# A nanobody against cytochrome oxidase complex assembly protein 1

The target is cytochrome oxidase complex assembly protein 1 from Polyphaga, or possibly one domain of it: MGVSNMTLVRIGAIGGVATVTMGMLLKNKLNHNIKQTEYYKDALKTLRSHPGAVYLLGEPIKDLGIEVGNERDNFTKGNYAQYRVPLKGMKQRGTLYFWAERVDTQKEWIVNRMELEVAEYTDRRMLIKSVEVNKT

The starting binder is a nanobody, numbered sequentially along its chain: QVQLVESGGGLVQPGGSLRLSCVDSRSLSSNYIRNWYRQAPGKERELVAALLSENFTKYADSVKGRFTISRDNAKNTVYLQMRDLKPEDTAVYYCNLSSSPYSDDGPWGQGTQVTVSS

Structure prediction before any mutation:
Amino acid sequence: MGVSNMTLVRIGAIGGVATVTMGMLLKNKLNHNIKQTEYYKDALKTLRSHPGAVYLLGEPIKDLGIEVGNERDNFTKGNYAQYRVPLKGMKQRGTLYFWAERVDTQKEWIVNRMELEVAEYTDRRMLIKSVEVNKT
Amino acid sequence: QVQLVESGGGLVQPGGSLRLSCVDSRSLSSNYIRNWYRQAPGKERELVAALLSENFTKYADSVKGRFTISRDNAKNTVYLQMRDLKPEDTAVYYCNLSSSPYSDDGPWGQGTQVTVSS
């Protein structure tokens, strides 16, 4: 057998490893890009300075990998952005939900709403921030 | 120069109700946890209720279902509505602003006495 079943198995294994590796690199790239945005940094800064959030989660509060494949919950489209950010605090895990918008591409982003869900209370969310973005 | 002023304490019969008020004279407390503590004679001060955000509260087990913490932003006032009062609720009640319910270094009120006795 010139081309053996073992050769075919090896080709398939290499291909499988390459595919998984490429997927992980893309995920990491997309996470990095989102986490470098001004609205993401502002959201995390606001969360880490909120006393009720700090009380429930415990310091330090670590942001985890965003599920970028879930485009229902995680997207930026035009002048609107919304994200679901997994968190780990010293006391428990949680999820930050935030919404951001800007008036147009020339204006700064404003995080206009933030909600926190923690593992202890899965049936309700803590309101962290709620502001109105004026278009004038 | 935050000043906290409690009111609404008094003598009440078992099963009665009281509403305590705490006024924040400077309205600087948007980023602070609003707490009610109590201290009975010979006991350590204990957390009764905490308003962790406008829509998120925590209570001591001994008062769950009987006490409700709330606030009125227009009046810069925090309330503790106490229902079904029991003799063991007798204490001086304090309001406090803190970055944590267990912090002793935030502003405190002077306290208001609640006495539950027949």
């Amino acid at each position: 057998m010139g081309v053996s079943n073992m050769t075919l198995v090896r080709i398939g294994a290499i291909g499988g490893v390459a595919t998984v590796t490429m997927g992980m690199l893309l995920k990491n790239k997309l996470n990095h890009n989102i986490k470098q945005t001004e609205y993401y940094k502002d959201a995390l800064k606001t969360l880490r300075s909120h006393p009720g959030a700090v009380y429930l989660l415990g310091e330090p509060i670590k942001d985890l990998g965003i599920e970028v494949g879930n485009e229902r919950d995680n997207f930026t489209k035009g002048n609107y952005a919304q994200y679901r950010v997994p968190l780990k605090g010293m006391k428990q895990r949680g999820t930050l939900y935030f919404w951001a918008e800007r008036v147009d591409t020339q204006k700064e982003w404003i995080v206009n709403r933030m909600e926190l869900e923690v593992a202890e209370y899965t049936d309700r969310r803590m309101l962290i921030k709620s502001v109105e973005v004026n278009k004038t | 120069q935050v000043q906290l002023v409690e009111s609404g304490g008094g003598l009440v019969q078992p099963g009665g109700s009281l509403r305590l008020s705490c006024v924040d004279s400077r309205s600087l407390s948007s980023n602070y946890i609003r707490n009610w503590y109590r201290q009975a004679p010979g006991k350590e001060r204990e957390l009764v209720a905490a308003l962790l955000s406008e829509n998120f509260t925590k209570y001591a087990d001994s008062v769950k279902g009987r006490f409700t913490i709330s606030r009125d932003n227009a009046k810069n006032t925090v309330y503790l509505q106490m229902r079904d009062l029991k003799p063991e609720d007798t204490a001086v009640y304090y309001c406090n602003l803190s970055s944590s319910p267990y912090s002793d270094d935030g502003p405190w009120g002077q306290g208001t006495q609640v006495t539950v006795s027949s």

The site on the target combines a helical patch (Pro51, Gly52, Val54, Tyr55, Leu56), strand residues Met126 and Leu127, and loop residues His50, Tyr121, Arg124 and Arg125. The nanobody meets it mainly through CDR2, with Ile33 from CDR1 and Pro101 from CDR3 resting on the helical patch.

All structures here are computer models, and every effect on binding is predicted from them, not measured. Each step makes substitutions in the incumbent, the best design so far, and is compared with it.

## 1. Tyr32Trp + Ile33Ala

In CDR1, Tyr32 grazes target Pro51, while Ile33 packs against target Pro51, Gly52 and Tyr55. The variant is predicted to bind much more weakly, and no reliable pose emerges. Alanine probably leaves a gap over the helical patch, though the bulkier tryptophan may also be responsible.

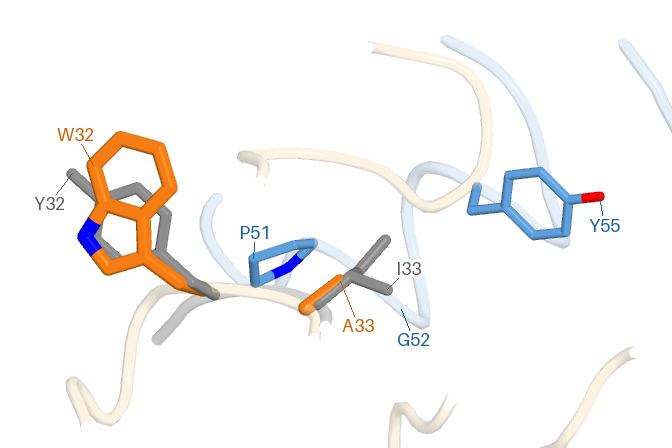
Ile33Ala + Tyr32Trp laid onto the earlier pose by target Pro51, Gly52 and Tyr55, with old side chains gray, new ones orange and target residues blue. The close-ups each come from a single predicted structure, whose polar contacts are dashed; only those that persist from model to model count as bonds in the text.

## 2. Asn55Thr + Ser99Asp

Asn55 in CDR2 hydrogen-bonds to the backbone of target Arg125 and Leu127 and packs on Leu127. Ser99 in CDR3 only brushes target Pro51. This design is expected to be a weaker binder, and its placement is uncertain. Threonine may be unable to reproduce the amide's hydrogen bonds, but the added negative charge could also matter.

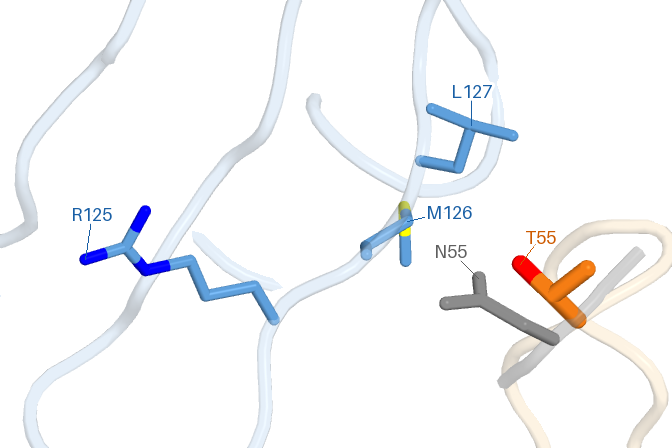
Asn55Thr beside target Arg125, Met126 and Leu127.

## 3. Leu52Ile + Ser53Thr

Both positions lie in CDR2. Leu52 packs against target Tyr55, Leu56 and Met126, and Ser53 touches Met126 and hydrogen-bonds to the target's Leu127 backbone. The pair is predicted to bind more weakly, with no dependable pose. Each substitution adds a branch next to the backbone, and either might crowd a closely fitted loop.

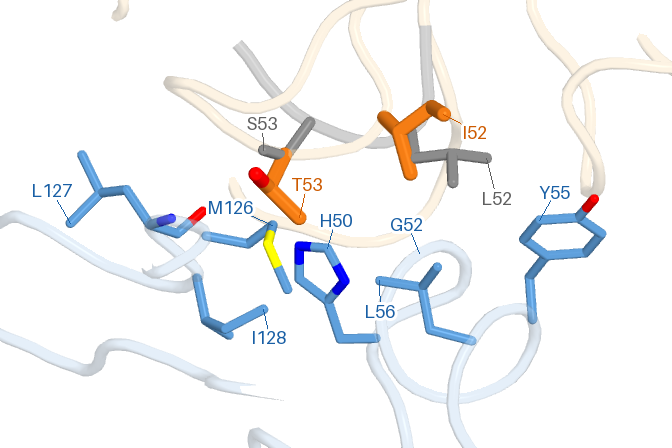
Leu52Ile + Ser53Thr near target Tyr55, Leu56, Met126 and Leu127.

## 4. Phe56Leu

The ring of CDR2 Phe56 lies among target Leu56, Tyr121, Arg124, Arg125 and Met126. With leucine there, the nanobody is expected to be a much weaker binder and cannot be placed with confidence. Hydrophobicity alone seems insufficient: leucine lacks the broad, flat face that spans these residues.

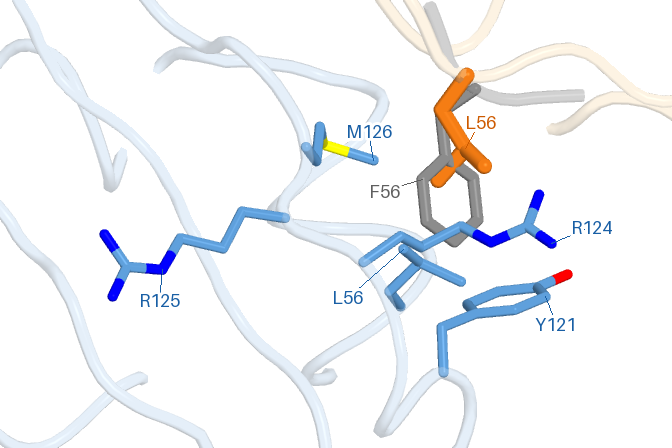
Phe56Leu among target Leu56, Tyr121, Arg124, Arg125 and Met126.

## 5. Phe56His

Histidine now replaces the same phenylalanine, which packs between target Leu56, Met126 and the Tyr121 loop. Binding is predicted to be far weaker, and the pose is again unresolved. Histidine is flat and aromatic but smaller and more polar. Taken with step 4, this suggests that the pocket needs a ring both large and nonpolar.

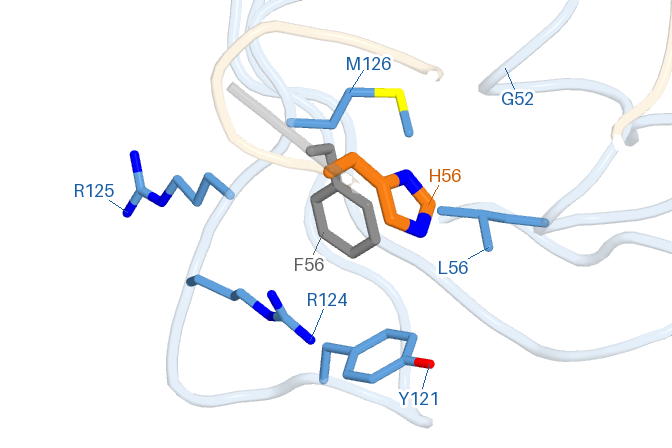
Phe56His laid onto the earlier pose, with target Leu56, Tyr121, Arg124, Arg125 and Met126.

## 6. Asn31Ser + Leu52Val

Asn31 in CDR1 makes glancing contact with target Pro51, whereas Leu52 packs on target Tyr55, Leu56 and Met126. The result is expected to be a much weaker binder, with no trustworthy pose. The shorter valine may fail to bridge helix and strand, although its effect is not separated from the serine's.

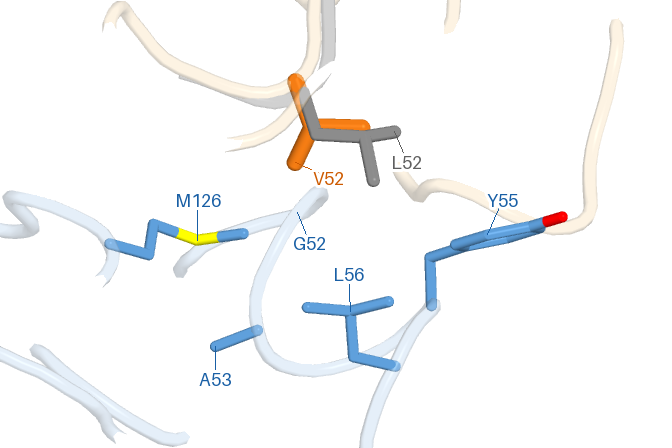
Leu52Val laid onto the earlier pose near target Tyr55, Leu56 and Met126.

## 7. Asn31Leu

Asn31, at the fringe of target Pro51, becomes leucine. The variant is predicted to bind about as tightly as the incumbent, which stays. Leucine also just skims Pro51, so its hydrophobic surface probably finds little to cover.

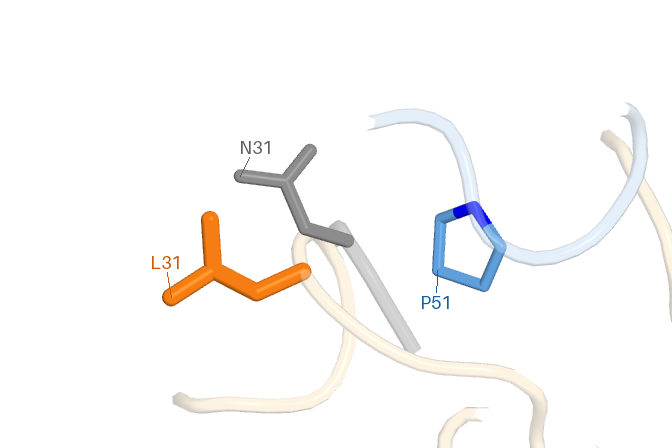
Asn31Leu beside target Pro51.

## 8. Tyr102Arg

Tyr102 in CDR3 has no persistent contact with the target. The arginine variant is predicted to bind more tightly and becomes the incumbent. Arg102 shows no persistent contact in this model either, so direct interactions do not explain the gain.

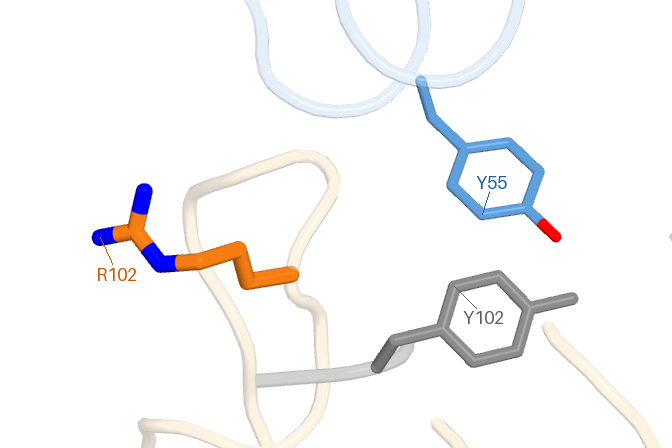
Tyr102Arg with target Tyr55.

## 9. Thr57Ser + Ser98Arg

Thr57 in CDR2 hydrogen-bonds through its backbone to target Arg124, and Ser98 in CDR3 lightly touches target Pro51. This design is expected to be a stronger binder, and both substitutions join Arg102 in the incumbent. Ser57 keeps the hydrogen bond, which needs no particular side chain, and Arg98 remains marginal to Pro51. The contacts reveal neither why the pair helps nor which member does.

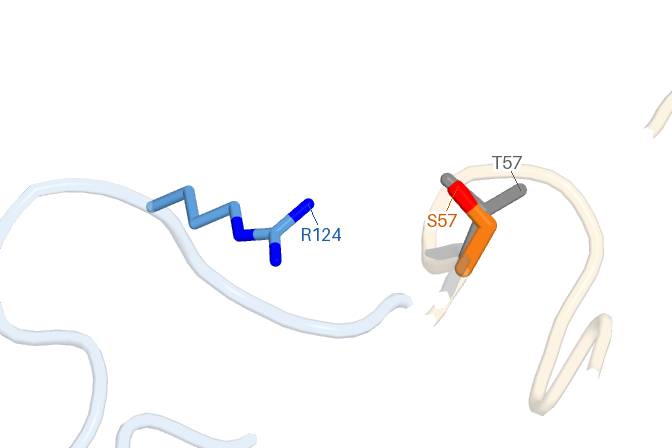
Thr57Ser beside target Arg124.

## 10. Leu52Ile + Phe56Leu

Binder Leu52 and Phe56 both pack on target Leu56 and Met126, with the first also reaching Tyr55 and the second the Tyr121 loop. Replacing both is predicted to make the nanobody bind much more weakly, and no convincing pose is found. Losing the ring could suffice, as in step 4, so little is learned about isoleucine.

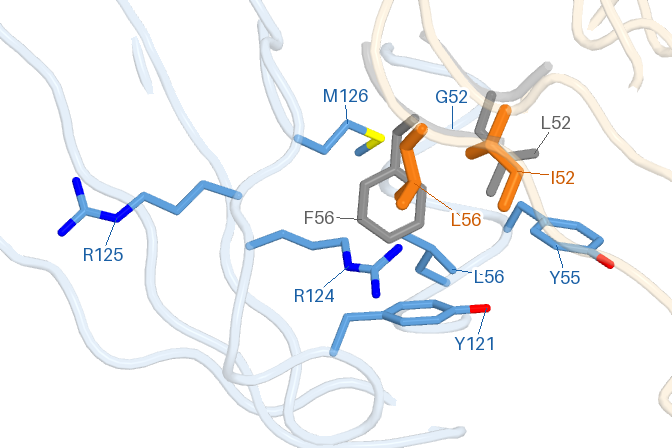
Phe56Leu + Leu52Ile among target Tyr55, Leu56, Tyr121, Arg124 and Met126.

## 11. Ser99Lys

Ser99, in slight contact with target Pro51, gives way to a long, positive side chain. Predicted binding is essentially unchanged, and the substitution is not kept. Lys99 likewise only grazes Pro51, apparently finding no partner for its charge.

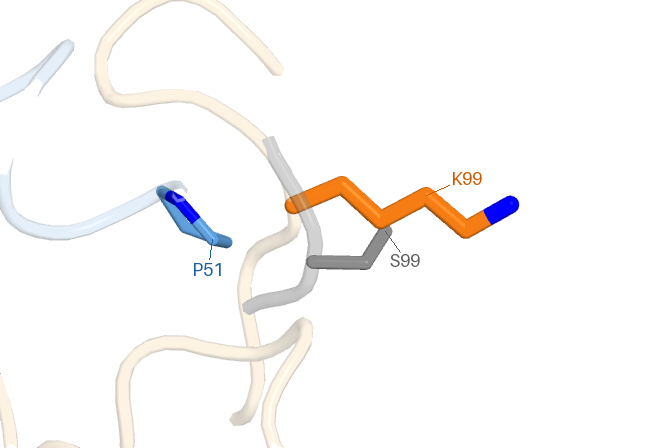
Ser99Lys beside target Pro51.

## 12. Ser99Lys + Asp104Pro

The substitution at Ser99, by target Pro51, is now combined with one at CDR3 Asp104, which has no lasting target contact. The pair is expected to bind about as well as the incumbent and is set aside. Lys99 brushes Pro51, and Pro104 stays clear of the target. Binder Ile33 loses its packing on target Gly52, at no evident net cost.

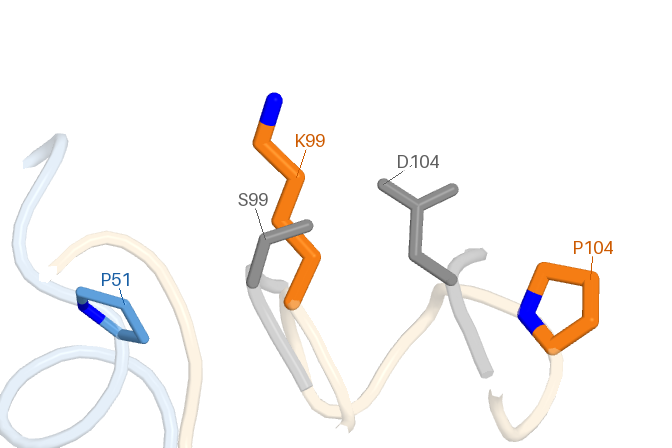
Ser99Lys + Asp104Pro with target Pro51.

## 13. Asp104Pro

Asp104, which does not steadily touch the target, is replaced on its own. No real change in binding is predicted, so the incumbent stands. Proline makes no steady contact either, and this part of CDR3 seems to tolerate both a lost charge and a stiffer backbone.

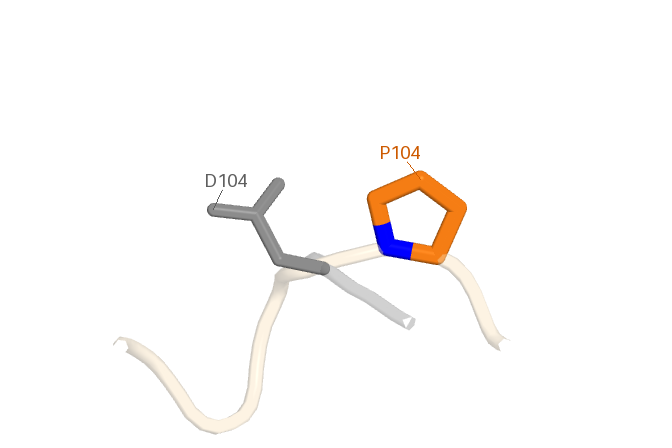
Asp104Pro, with the old binder laid onto the new pose and no target residue near enough to draw.

## 14. Asn55Leu + Arg98Gly

In the incumbent, Asn55 hydrogen-bonds to the backbone of target Arg125 and Leu127 and packs on Met126 and Leu127. Arg98 skims target Pro51. The variant is expected to be a much weaker binder, and its pose is in doubt. Leucine's side chain cannot hydrogen-bond, which fits the amide's suspected role in step 2. Glycine, however, may also loosen CDR3 or undo part of the gain from step 9.

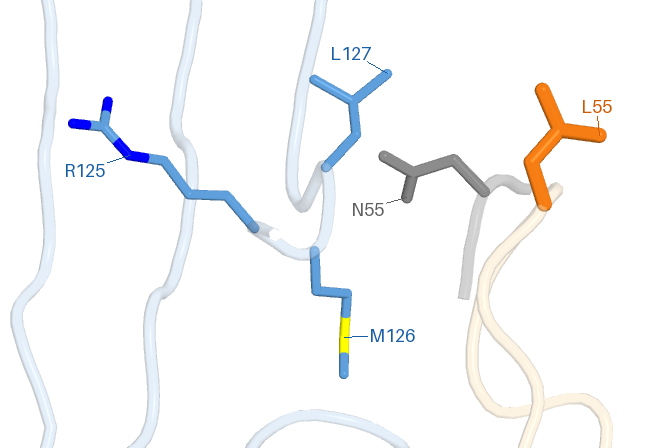
Asn55Leu beside target Arg125, Met126 and Leu127.

## 15. Leu52Asp + Phe56His

Polar residues replace binder Leu52 and Phe56, which together cover target Tyr55, Leu56, Met126 and the Tyr121 loop. The design is predicted to bind far more weakly and has no credible pose. Histidine alone was already costly in step 5, and burying an aspartate against nonpolar side chains would probably add a penalty.

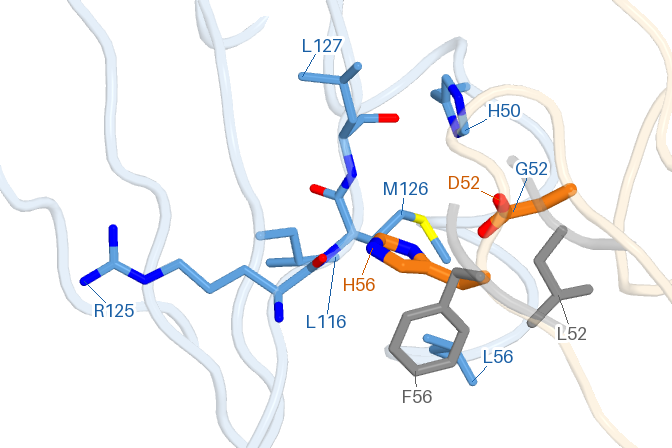
Phe56His + Leu52Asp laid onto the earlier pose near target Leu56, Arg125, Met126 and Leu127.

## 16. Lys58Val + Arg102Lys

In the incumbent's model, Lys58 in CDR2 forms a salt bridge with target Glu120, and Arg102 now shows one with target Glu59. The variant is predicted to bind more tightly and becomes the incumbent. Val58 packs on target Tyr121, while Lys102 has no stable contact. Exposed salt bridges often contribute little because water competes for the charges, so nonpolar packing may outweigh them, but neither substitution is tested alone.

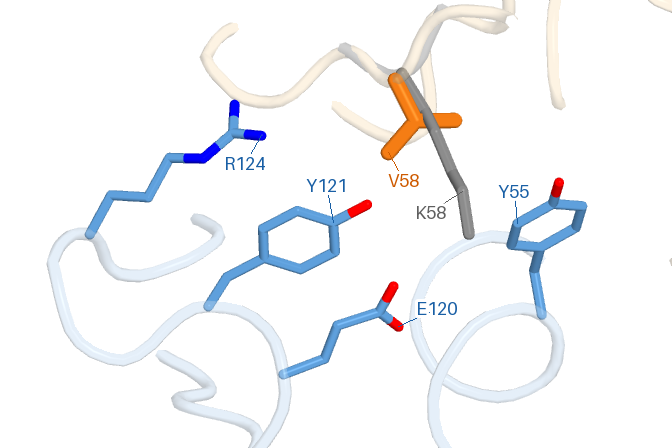
Lys58Val near target Tyr55, Glu120, Tyr121 and Arg124.

## The final design

The best design overall carries Thr57Ser + Lys58Val + Ser98Arg + Tyr102Lys: QVQLVESGGGLVQPGGSLRLSCVDSRSLSSNYIRNWYRQAPGKERELVAALLSENFSVYADSVKGRFTISRDNAKNTVYLQMRDLKPEDTAVYYCNLRSSPKSDDGPWGQGTQVTVSS

It is expected to be a much stronger binder than the starting nanobody, although confidence in its modelled interface is only moderate. The original core is intact, and the model also shows binder Glu54 on target Leu127 and binder Pro101 on target Val54 as well as Tyr55.

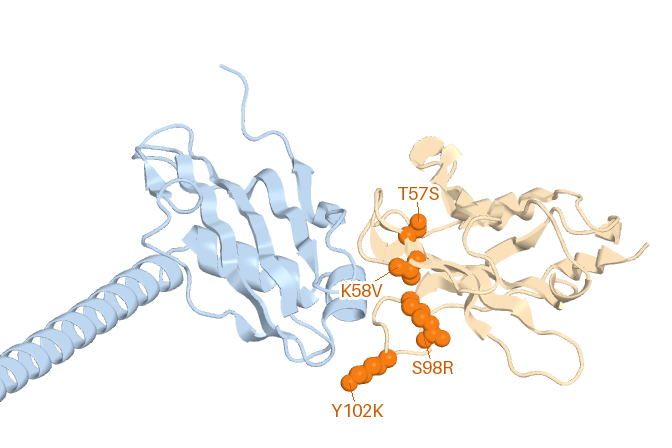
The final complex, with the target pale blue, the binder pale orange and side chains that differ from the start as orange spheres.

## What this target wants

The predictions favor a closely fitted CDR2 over the nonpolar surface around target Leu56 and Met126. The clearest requirement is a large, nonpolar ring at binder position 56, where phenylalanine outperforms both leucine and histidine. They also favor keeping leucine at 52, a small serine at 53 and the asparagine amide at 55, the last two hydrogen-bonding to the target's backbone, along with isoleucine at 33 over the helical patch. These preferences are less certain because they rest on paired substitutions.

At the rim, the favored design has serine at binder position 57, a small hydrophobe at 58 against target Tyr121, and positive side chains at 98 and 102. Positive charge is no general remedy, since lysine at 99 brings no predicted gain, and leucine at 31 and proline at 104 are similarly neutral. The changes to avoid are those that shrink the core side chains, make its nonpolar residues polar, add branching near the CDR2 backbone or remove its hydrogen bonds to the target.